Client: The target is the molybdopterin synthase sulfur carrier subunit: MTTIRVVLPAPLRTMVGLEREVDVTVQGEVTQRAVLDVLEREYPALLGTIRGRADGRRRAFIRFFACEEDLSHEDPDAPLPEAVVAGREPYIVLGAMAGG

The starting nanobody, numbered sequentially, is: QVQLVESGGGLVQAGDSLRVSCAGSGFTFSTNMLGWFRQAPGKEREFVASIDDKGSTDYADSVRGRFTISRDNAESMMYLQMNSLKPEDTAVYYCAAVDYSPYRRHGIEPKVYWGQGTQVTVSS

Predicted structure:
């Protein structure tokens, strides 16, 4: 069981009533997909805002960062960097507002 | 000062093609993710197409196969080629640019820049 620090963009934080970071607990291998799956399960209001509900693909203008690297085009099933898994660095969801 | 200016909108018939353009200035065009959004009367603005700084594209399902996004970084231009237009494509089309510099510890969220929009009207 691994606790991951997740940073959400301000509009999404406001939507779910969170402050700066949210902790997400992942069982098993820590990947981008695993973190996002738990996040959406814990906060159902986020469904469809980060990934498409039907296809599970990253929404346009959403980017994923960790350790100052853009992970948005990495394999979503690849392990996250050790610093993220250790809790030293956050997993960051950046998002431009897409439409009204 | 950052500016995005759309052009090329107009009135066309169903089945026609139209190309809209977006001219960018006041920022580093080549490092931005770019996109087209549209808003029909009484509806929320919706995503149409995007192209990132590496040329990877994405499309809304409603336009996939009919619309093509492209960018010309040397001229700071982005285009949307719209083929097989339908009445439901009628909307104001907005270009957008997002600066995805590495995360900054200043607490500043990425800023989205929007154009003023260009009207596309498709009559049956």
């Amino acid at each position: 069981m691994t606790t991951i620090r997740v940073v959400l963009p301000a509009p999404l934080r406001t939507m779910v009533g969170l402050e700066r970071e949210v902790d997400v607990t992942v069982q098993g291998e820590v990947t981008q997909r695993a973190v996002l799956d738990v996040l959406e399960r814990e906060y159902p209001a986020l469904l469809g805002t980060i990934r498409g509900r039907a296809d599970g693909r990253r929404r346009a203008f959403i980017r994923f960062f960790a350790c100052e690297e853009d992970l948005s085009h990495e394999d979503p099933d690849a392990p996250l960097p050790e610093a993220v898994v250790a809790g030293r660095e956050p997993y960051i969801v950046l998002g431009a507002m897409a439409g009204g | 000062q950052v500016q995005l200016v759309e052009s090329g909108g107009g009135l066309v018939q169903a089945g026609d093609s139209l190309r809209v353009s977006c001219a960018g200035s006041g920022f580093t065009f080549s490092t931005n993710m770019l996109g087209w959004f549209r808003q029909a009367p009484g509806k929320e603005r919706e995503f149409v197409a995007s192209i990132d700084d590496k040329g990877s594209t994405d499309y809304a399902d409603s336009v996939r196969g009919r619309f093509t996004i492209s960018r010309d970084n040397a001229e700071s231009m982005m285009y949307l080629q719209m083929n097989s237009l339908k009445p439901e494509d009628t909307a104001v089309y907005y270009c957008a640019a997002v600066d995805y510099s590495p995360y900054r510890r200043h607490g500043i969220e990425p800023k989205v820049y929007w154009g003023q929009g260009t009207q596309v009207t498709v009559s049956s």

Consultant: Every structure and binding effect here is computed rather than measured.

Client: What happens with binder replacements K54R in CDR2 plus I108Y and V112Q in CDR3? Of the old residues, only V112 has a steady contact, with target A96.

Consultant: The predicted effect is positive, so this becomes the working design. The pose shifts: R54 meets target H73, Y108 meets target R20 and Q112 grazes target A96 and M97, while binder E109 loses its salt bridge to target R13. Longer side chains may extend the interface, but none can be credited separately.

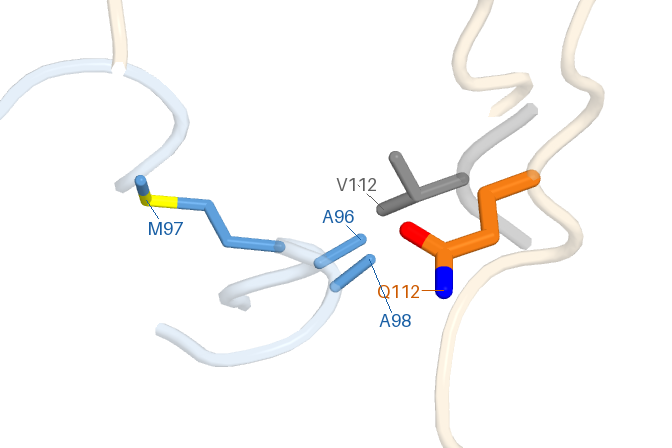
V112Q beside target A96, M97 and A98, with the old side chain gray, the new one orange and target residues blue. Here and below, any dashes link polar atoms that lie close in one sampled model; the description keeps to bonds found in a majority of the models.

Client: And M33E in CDR1, where methionine rests against target F61?

Consultant: It is predicted to strengthen binding, and we keep it. E33 still lies against F61, hydrogen-bonds to its backbone and forms a salt bridge with target R63. Glutamate probably suits both the ring and its polar surroundings, outweighing binder Y108's lost contact with target R20.

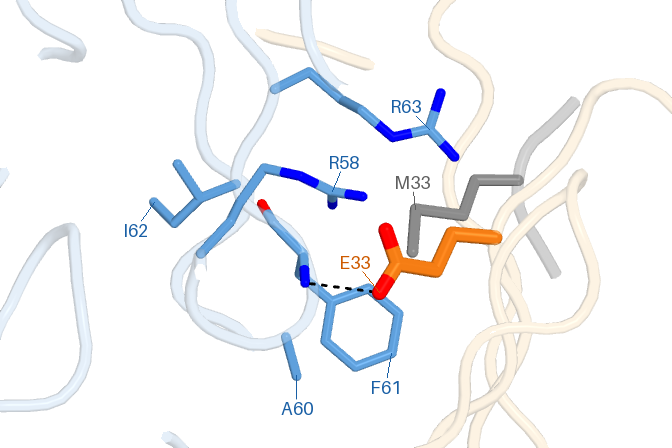
M33E near target F61 and R63.

Client: What about G35L, S56T, D58Y and Q112V? G35 in CDR1 grazes target F61. In CDR2, S56 hydrogen-bonds to target R57 and D58 brushes target A60. Q112 touches target A96 and hydrogen-bonds to target A98's backbone.

Consultant: The predicted effect is strongly negative. L35 and Y58 settle against F61 and A60, but both hydrogen bonds go, and binder E33 and S50 lose F61. Leucine may displace better contacts around that ring.

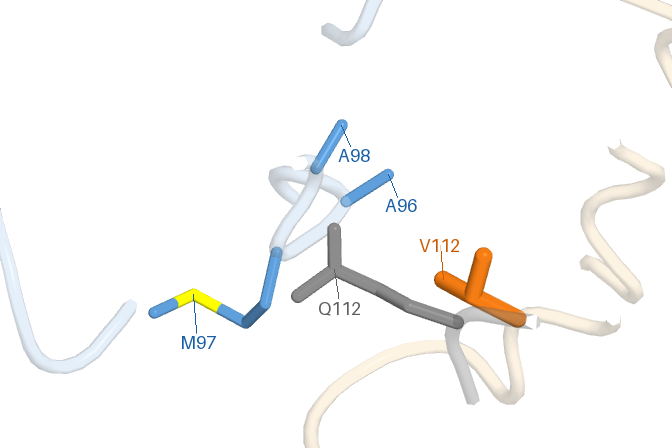
Q112V beside target A96, M97 and A98.

Client: H106D changes a CDR3 residue with no steady target contact. Does it matter?

Consultant: Predicted binding is essentially unchanged, so H106 stays. Aspartate finds no lasting partner either, which probably explains the indifference.

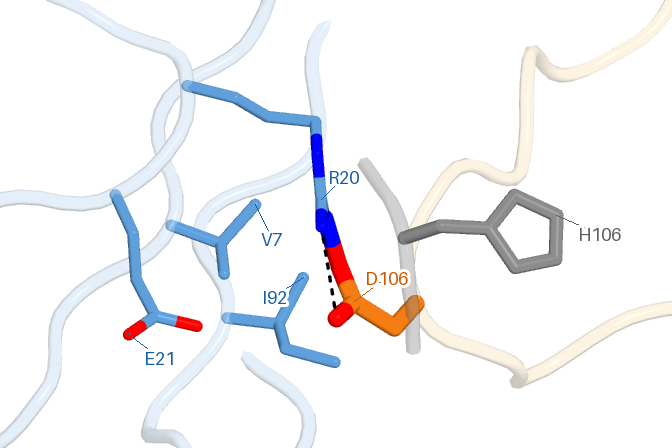
H106D with target V7, R20, E21 and I92.

Client: And L34V in CDR1, where leucine only skims target F61?

Consultant: The predicted effect is neutral, and L34 remains. Valine skims F61 too. Binder R104 gains a salt bridge with target D70 but approaches the like-charged target R63, so these changes may cancel.

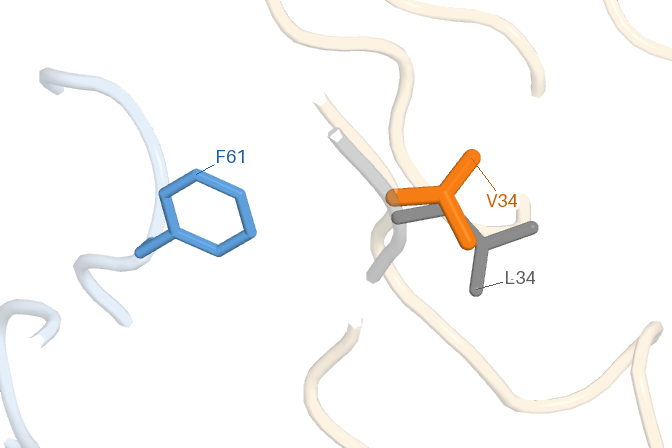
L34V beside target F61.

Client: What does E33F do? The glutamate has a salt bridge to target R63, plus packing and a backbone hydrogen bond with target F61.

Consultant: It is predicted to weaken binding. Phenylalanine lies against both residues but can make neither polar bond, suggesting that packing alone is insufficient here.

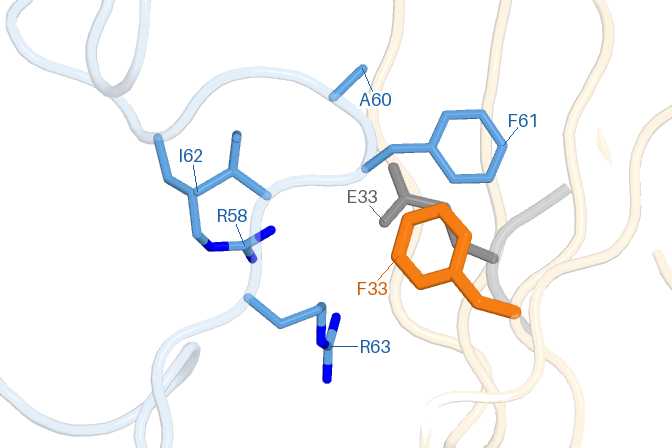
E33F near target F61 and R63.

Client: How about Y100F in CDR3? The tyrosine touches target F61, R63 and L94 and hydrogen-bonds to F61's backbone.

Consultant: The predicted effect is positive, giving a new working design. F100 gives up the hydrogen bond, keeps the packing and also reaches target F65. This largely hydrophobic patch may prefer a plain ring, since burying a hydroxyl can cost more than its bond repays.

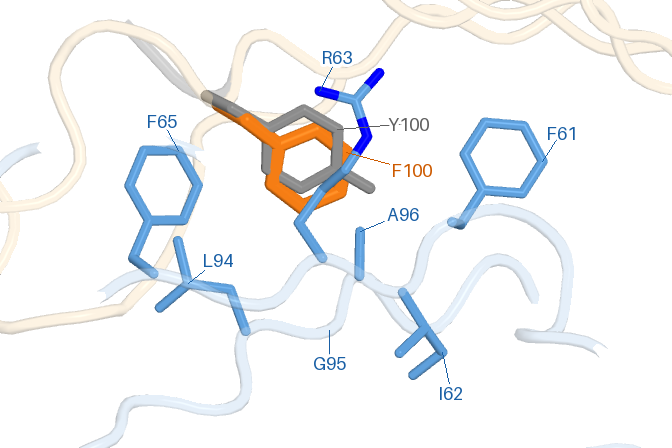
Y100F among target F61, R63, F65 and L94.

Client: Then D58N, F100H and Y108I together? D58 brushes target A60, F100 holds that patch, and Y108 now touches target V7, R20 and I92.

Consultant: This mutant is predicted to weaken binding greatly. H100 loses target F61 and F65, I108 has no steady contact, and N58 only grazes target residues 57 to 60. Losing two large aromatic surfaces is a plausible cause.

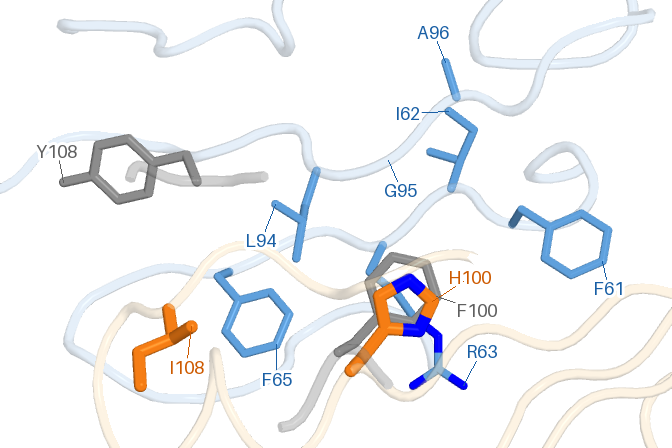
F100H and Y108I, with target F61, R63, F65 and L94.

Client: What of D52R and D53G in CDR2, with F100L and Y103L in CDR3? D52 grazes target R58, R63 and H73, and D53 forms a salt bridge with R63. F100 sits in its patch, and Y103 brushes target L94.

Consultant: The predicted effect is severely negative, and no reliable pose emerges, so the new contacts are unknown. Removing two acids near R63 while adding an arginine could be repulsive, and leucines offer less surface than the rings.

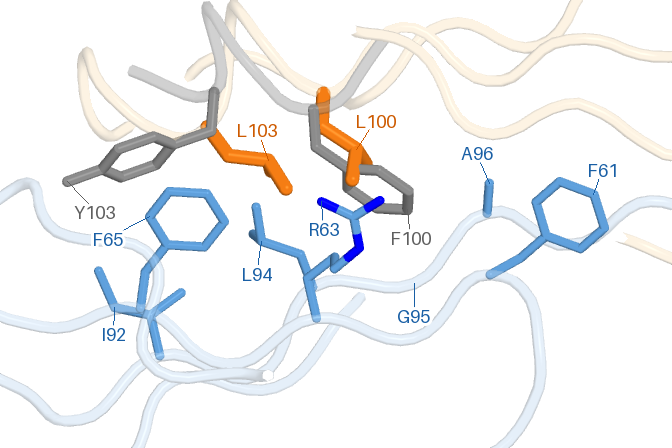
F100L and Y103L laid onto the earlier pose, near target F61, F65, I92 and L94.

Client: And E33R, D58S and F100G? E33 and F100 both engage target F61 and R63, while D58 skims target A60.

Consultant: Predicted binding falls sharply, and the nanobody cannot be placed with confidence. Arginine would presumably repel R63 and glycine leave the hydrophobic patch uncovered, though their shares cannot be separated.

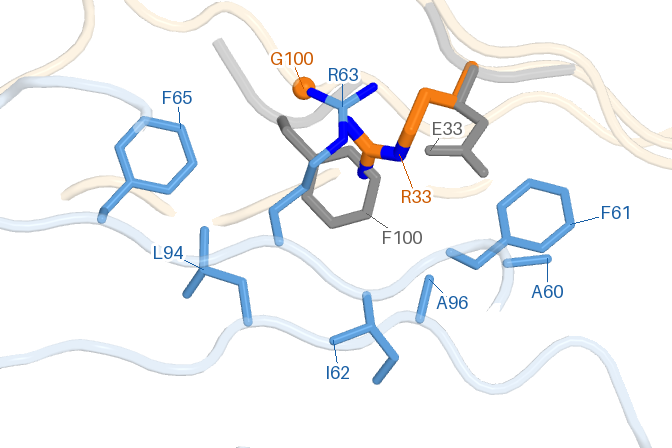
E33R and F100G laid onto the earlier pose, near target F61, R63 and F65.

Client: Next is S56D in CDR2, with S101R, P102D and K111L in CDR3. None of the old residues steadily touches the target at this stage.

Consultant: The set is predicted to strengthen binding and joins the working design. The new residues make no steady contacts either. However, binder E109 gains a hydrogen bond to target A10's backbone, and binder P110 and Q112 settle on target A96, although Q112 loses a hydrogen bond to target M97's backbone. CDR3 may sit better, but direct contacts don't explain the gain.

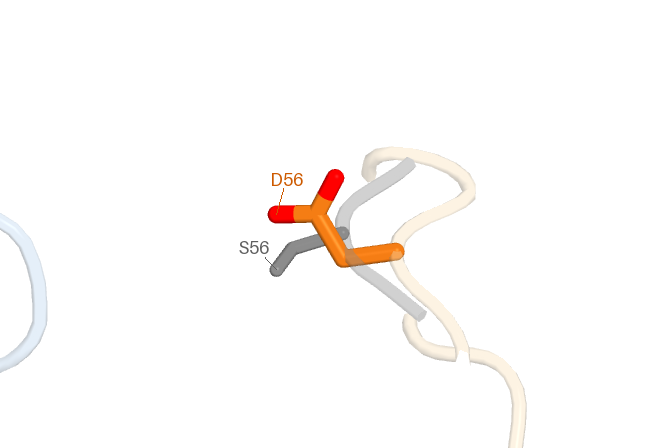
S56D, with no target residue close enough to draw.

Client: What about D53L, F100Y and R104N? D53 pairs with target R63, F100 covers target F61, R63, F65 and L94, and R104 in CDR3 leans on target E68.

Consultant: The predicted effect is strongly negative. Y100 keeps that packing and regains its hydrogen bond, but L53 and N104 hardly reach their partners, and binder W114 loses target A98. Binder D52 picks up a salt bridge to R63, apparently too little to offset the lost charges and restored hydroxyl.

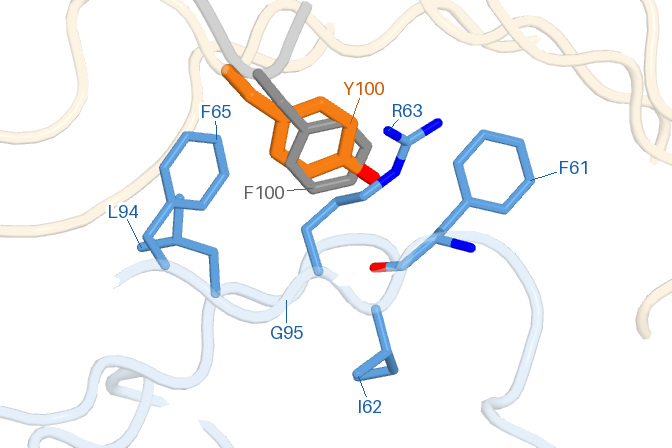
F100Y among target F61, R63, F65 and L94.

Client: And L34F, G35R, S50R and R54Q? L34 and G35 skim target F61, S50 in CDR2 rests against it, and R54 touches and hydrogen-bonds to target H73.

Consultant: They are predicted to weaken binding greatly. Both new arginines reach F61, and R50 hydrogen-bonds to target A60's backbone, but it also approaches the positive target R63. Binder E33 and F37 lose F61, F34 has no steady contact, and Q54 lacks the hydrogen bond. Crowding and repulsion are likely contributors.

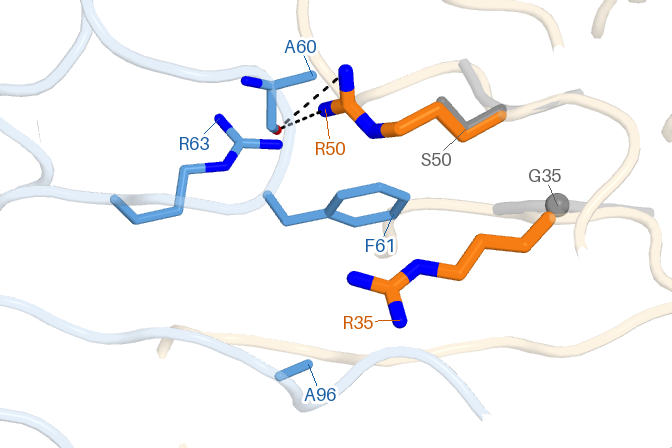
S50R and G35R near target A60, F61 and R63, with the old binder laid onto the new pose.

Client: How do L34N, S50F, Y108F and E109L fare? L34 grazes target F61, S50 sits against it, Y108 touches target I92, and E109 hydrogen-bonds to target A10's backbone.

Consultant: Here the predicted effect is negative. N34 still grazes F61, F50 adds target A60 and F108 adds target L94, while binder E33 and D52 gain salt bridges to target R58. But L109 has no steady contact and binder P110 leaves target A96, so loosening that end of CDR3 may outweigh the gains.

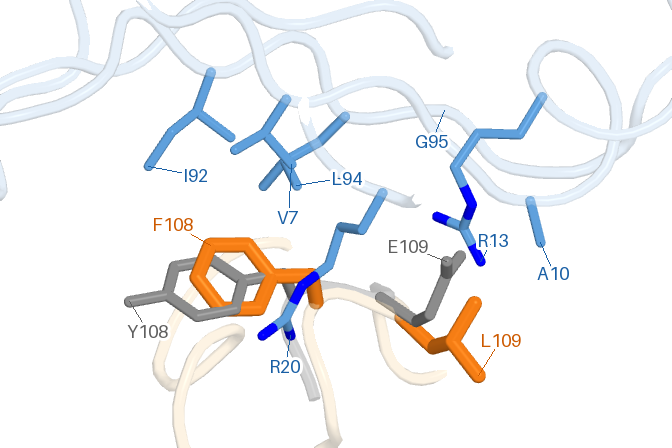
Y108F and E109L near target A10, R13, I92 and L94.

Client: What about S50E, D52Y and R54S, all in CDR2? S50 touches target F61, D52 brushes target R63 and H73, and R54 hydrogen-bonds to H73.

Consultant: This mutant is predicted to weaken binding. Y52 lies against R63 and H73 and hydrogen-bonds to target R58. Yet E50 trades F61 for target A60, S54 loses steady contact, and binder E33 loses its backbone hydrogen bond. Those losses probably dominate.

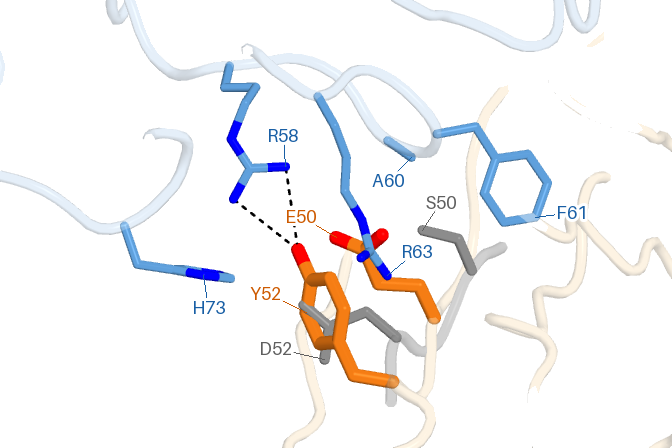
D52Y and S50E near target R58, F61, R63 and H73.

Client: And G35W, S50R, D58H and Y108R? G35 and S50 border target F61, D58 skims target A60, and Y108 rests on target I92.

Consultant: The predicted effect is severely negative, with no trustworthy pose. Tryptophan and arginine may fill the room F61 needs, but that is inferred from their size alone.

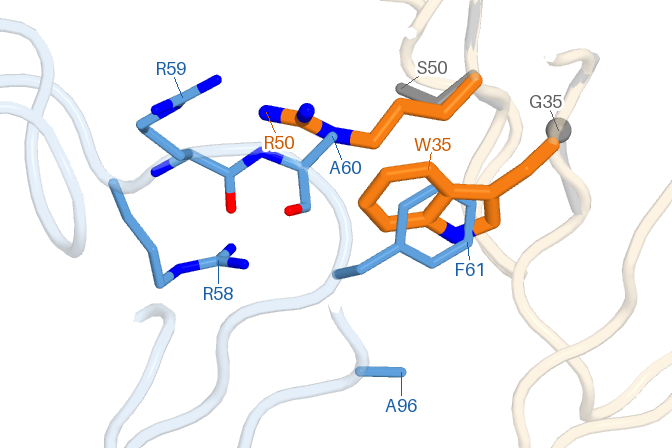
S50R and G35W laid onto the earlier pose, near target A60 and F61.

Client: What happens with E33F, F100Y and Y103W? E33 bonds to target F61 and R63, F100 covers its patch, and Y103 now touches target F65, I92 and L94.

Consultant: Together they are predicted to weaken binding substantially. W103 keeps the same partners, but F33 lacks the polar bonds, Y100 swaps packing on F61 for a backbone hydrogen bond, and binder R54 loses its hydrogen bond to target H73. Phenylalanine at 33 and tyrosine at 100 each fared worse in single comparisons, so tryptophan need not be responsible.

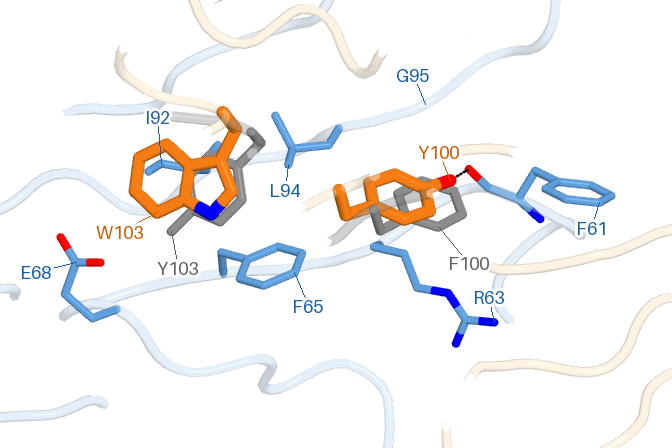
F100Y and Y103W near target F61, F65, I92 and L94.

Client: How about G35A, R54K and R104K? G35 grazes target F61, R54 hydrogen-bonds to target H73, and R104 lies against target E68.

Consultant: The predicted effect is negative. A35 meets F61 and K104 forms a salt bridge with E68, but K54 hardly reaches H73, binder S50 loses F61 and binder P110 loses target A96. Lysine may be a poor substitute for arginine's flat tip at 54, or even a methyl at 35 may disturb the fit.

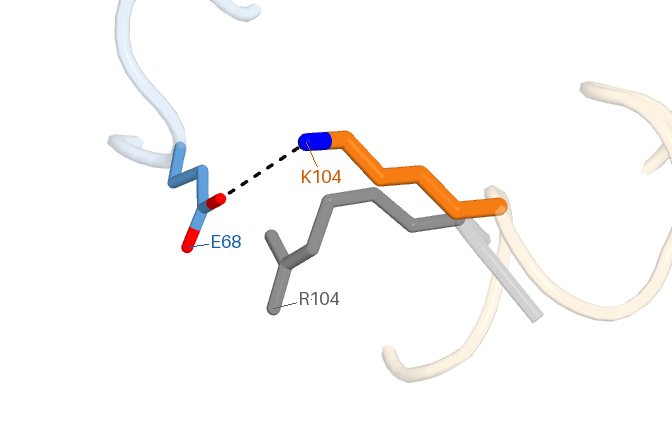
R104K beside target E68.

Client: And E33S, replacing the glutamate that pairs with target R63 and both touches and hydrogen-bonds to target F61?

Consultant: It is predicted to weaken binding. Serine still touches F61 and hydrogen-bonds to R63, but the salt bridge and backbone bond disappear, as does binder W114's contact with target A98. Glutamate's reach and charge both seem to matter.

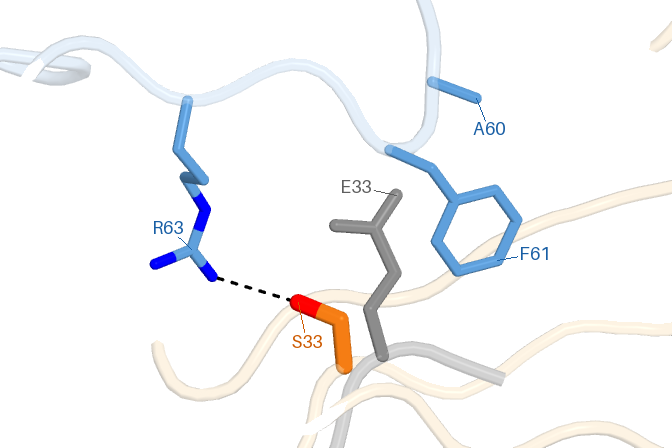
E33S near target A60, F61 and R63.

Client: Which design comes out best overall?

Consultant: The working design with M33E, K54R, S56D, Y100F, S101R, P102D, I108Y, K111L and V112Q. It is predicted to bind far more strongly than the start, with moderate confidence in the modelled interface.

Its sequence is: QVQLVESGGGLVQAGDSLRVSCAGSGFTFSTNELGWFRQAPGKEREFVASIDDRGDTDYADSVRGRFTISRDNAESMMYLQMNSLKPEDTAVYYCAAVDFRDYRRHGYEPLQYWGQGTQVTVSS

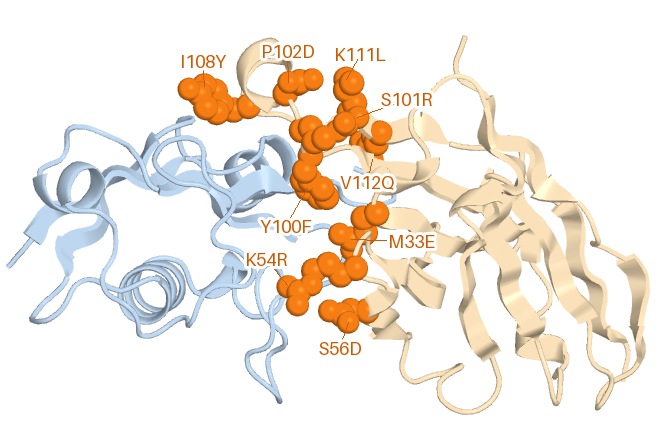
The final complex, with the target pale blue, the binder pale orange and side chains differing from the start as orange spheres.

Client: So what does this target want from a binder?

Consultant: The predictions favor a close fit around target F61, supplied by binder E33, F37, F47, S50, V98 and F100, with the acids E33 and D53 facing target R63. Single replacements give the clearest lessons: glutamate at 33 and phenylalanine rather than tyrosine at 100.

Less directly, they favor binder aromatics at 100, 103 and 108 over target F65, I92 and L94, arginine at 54 against target H73, and a CDR3 seated so that E109 reaches target A10 and P110 and Q112 meet target A96.

They disfavor removing those rings, adding positive charge near target R63 and enlarging binder G35 or S50, although that evidence comes from combined replacements. A new contact seems worthwhile only if the existing hold on F61 and R63 survives.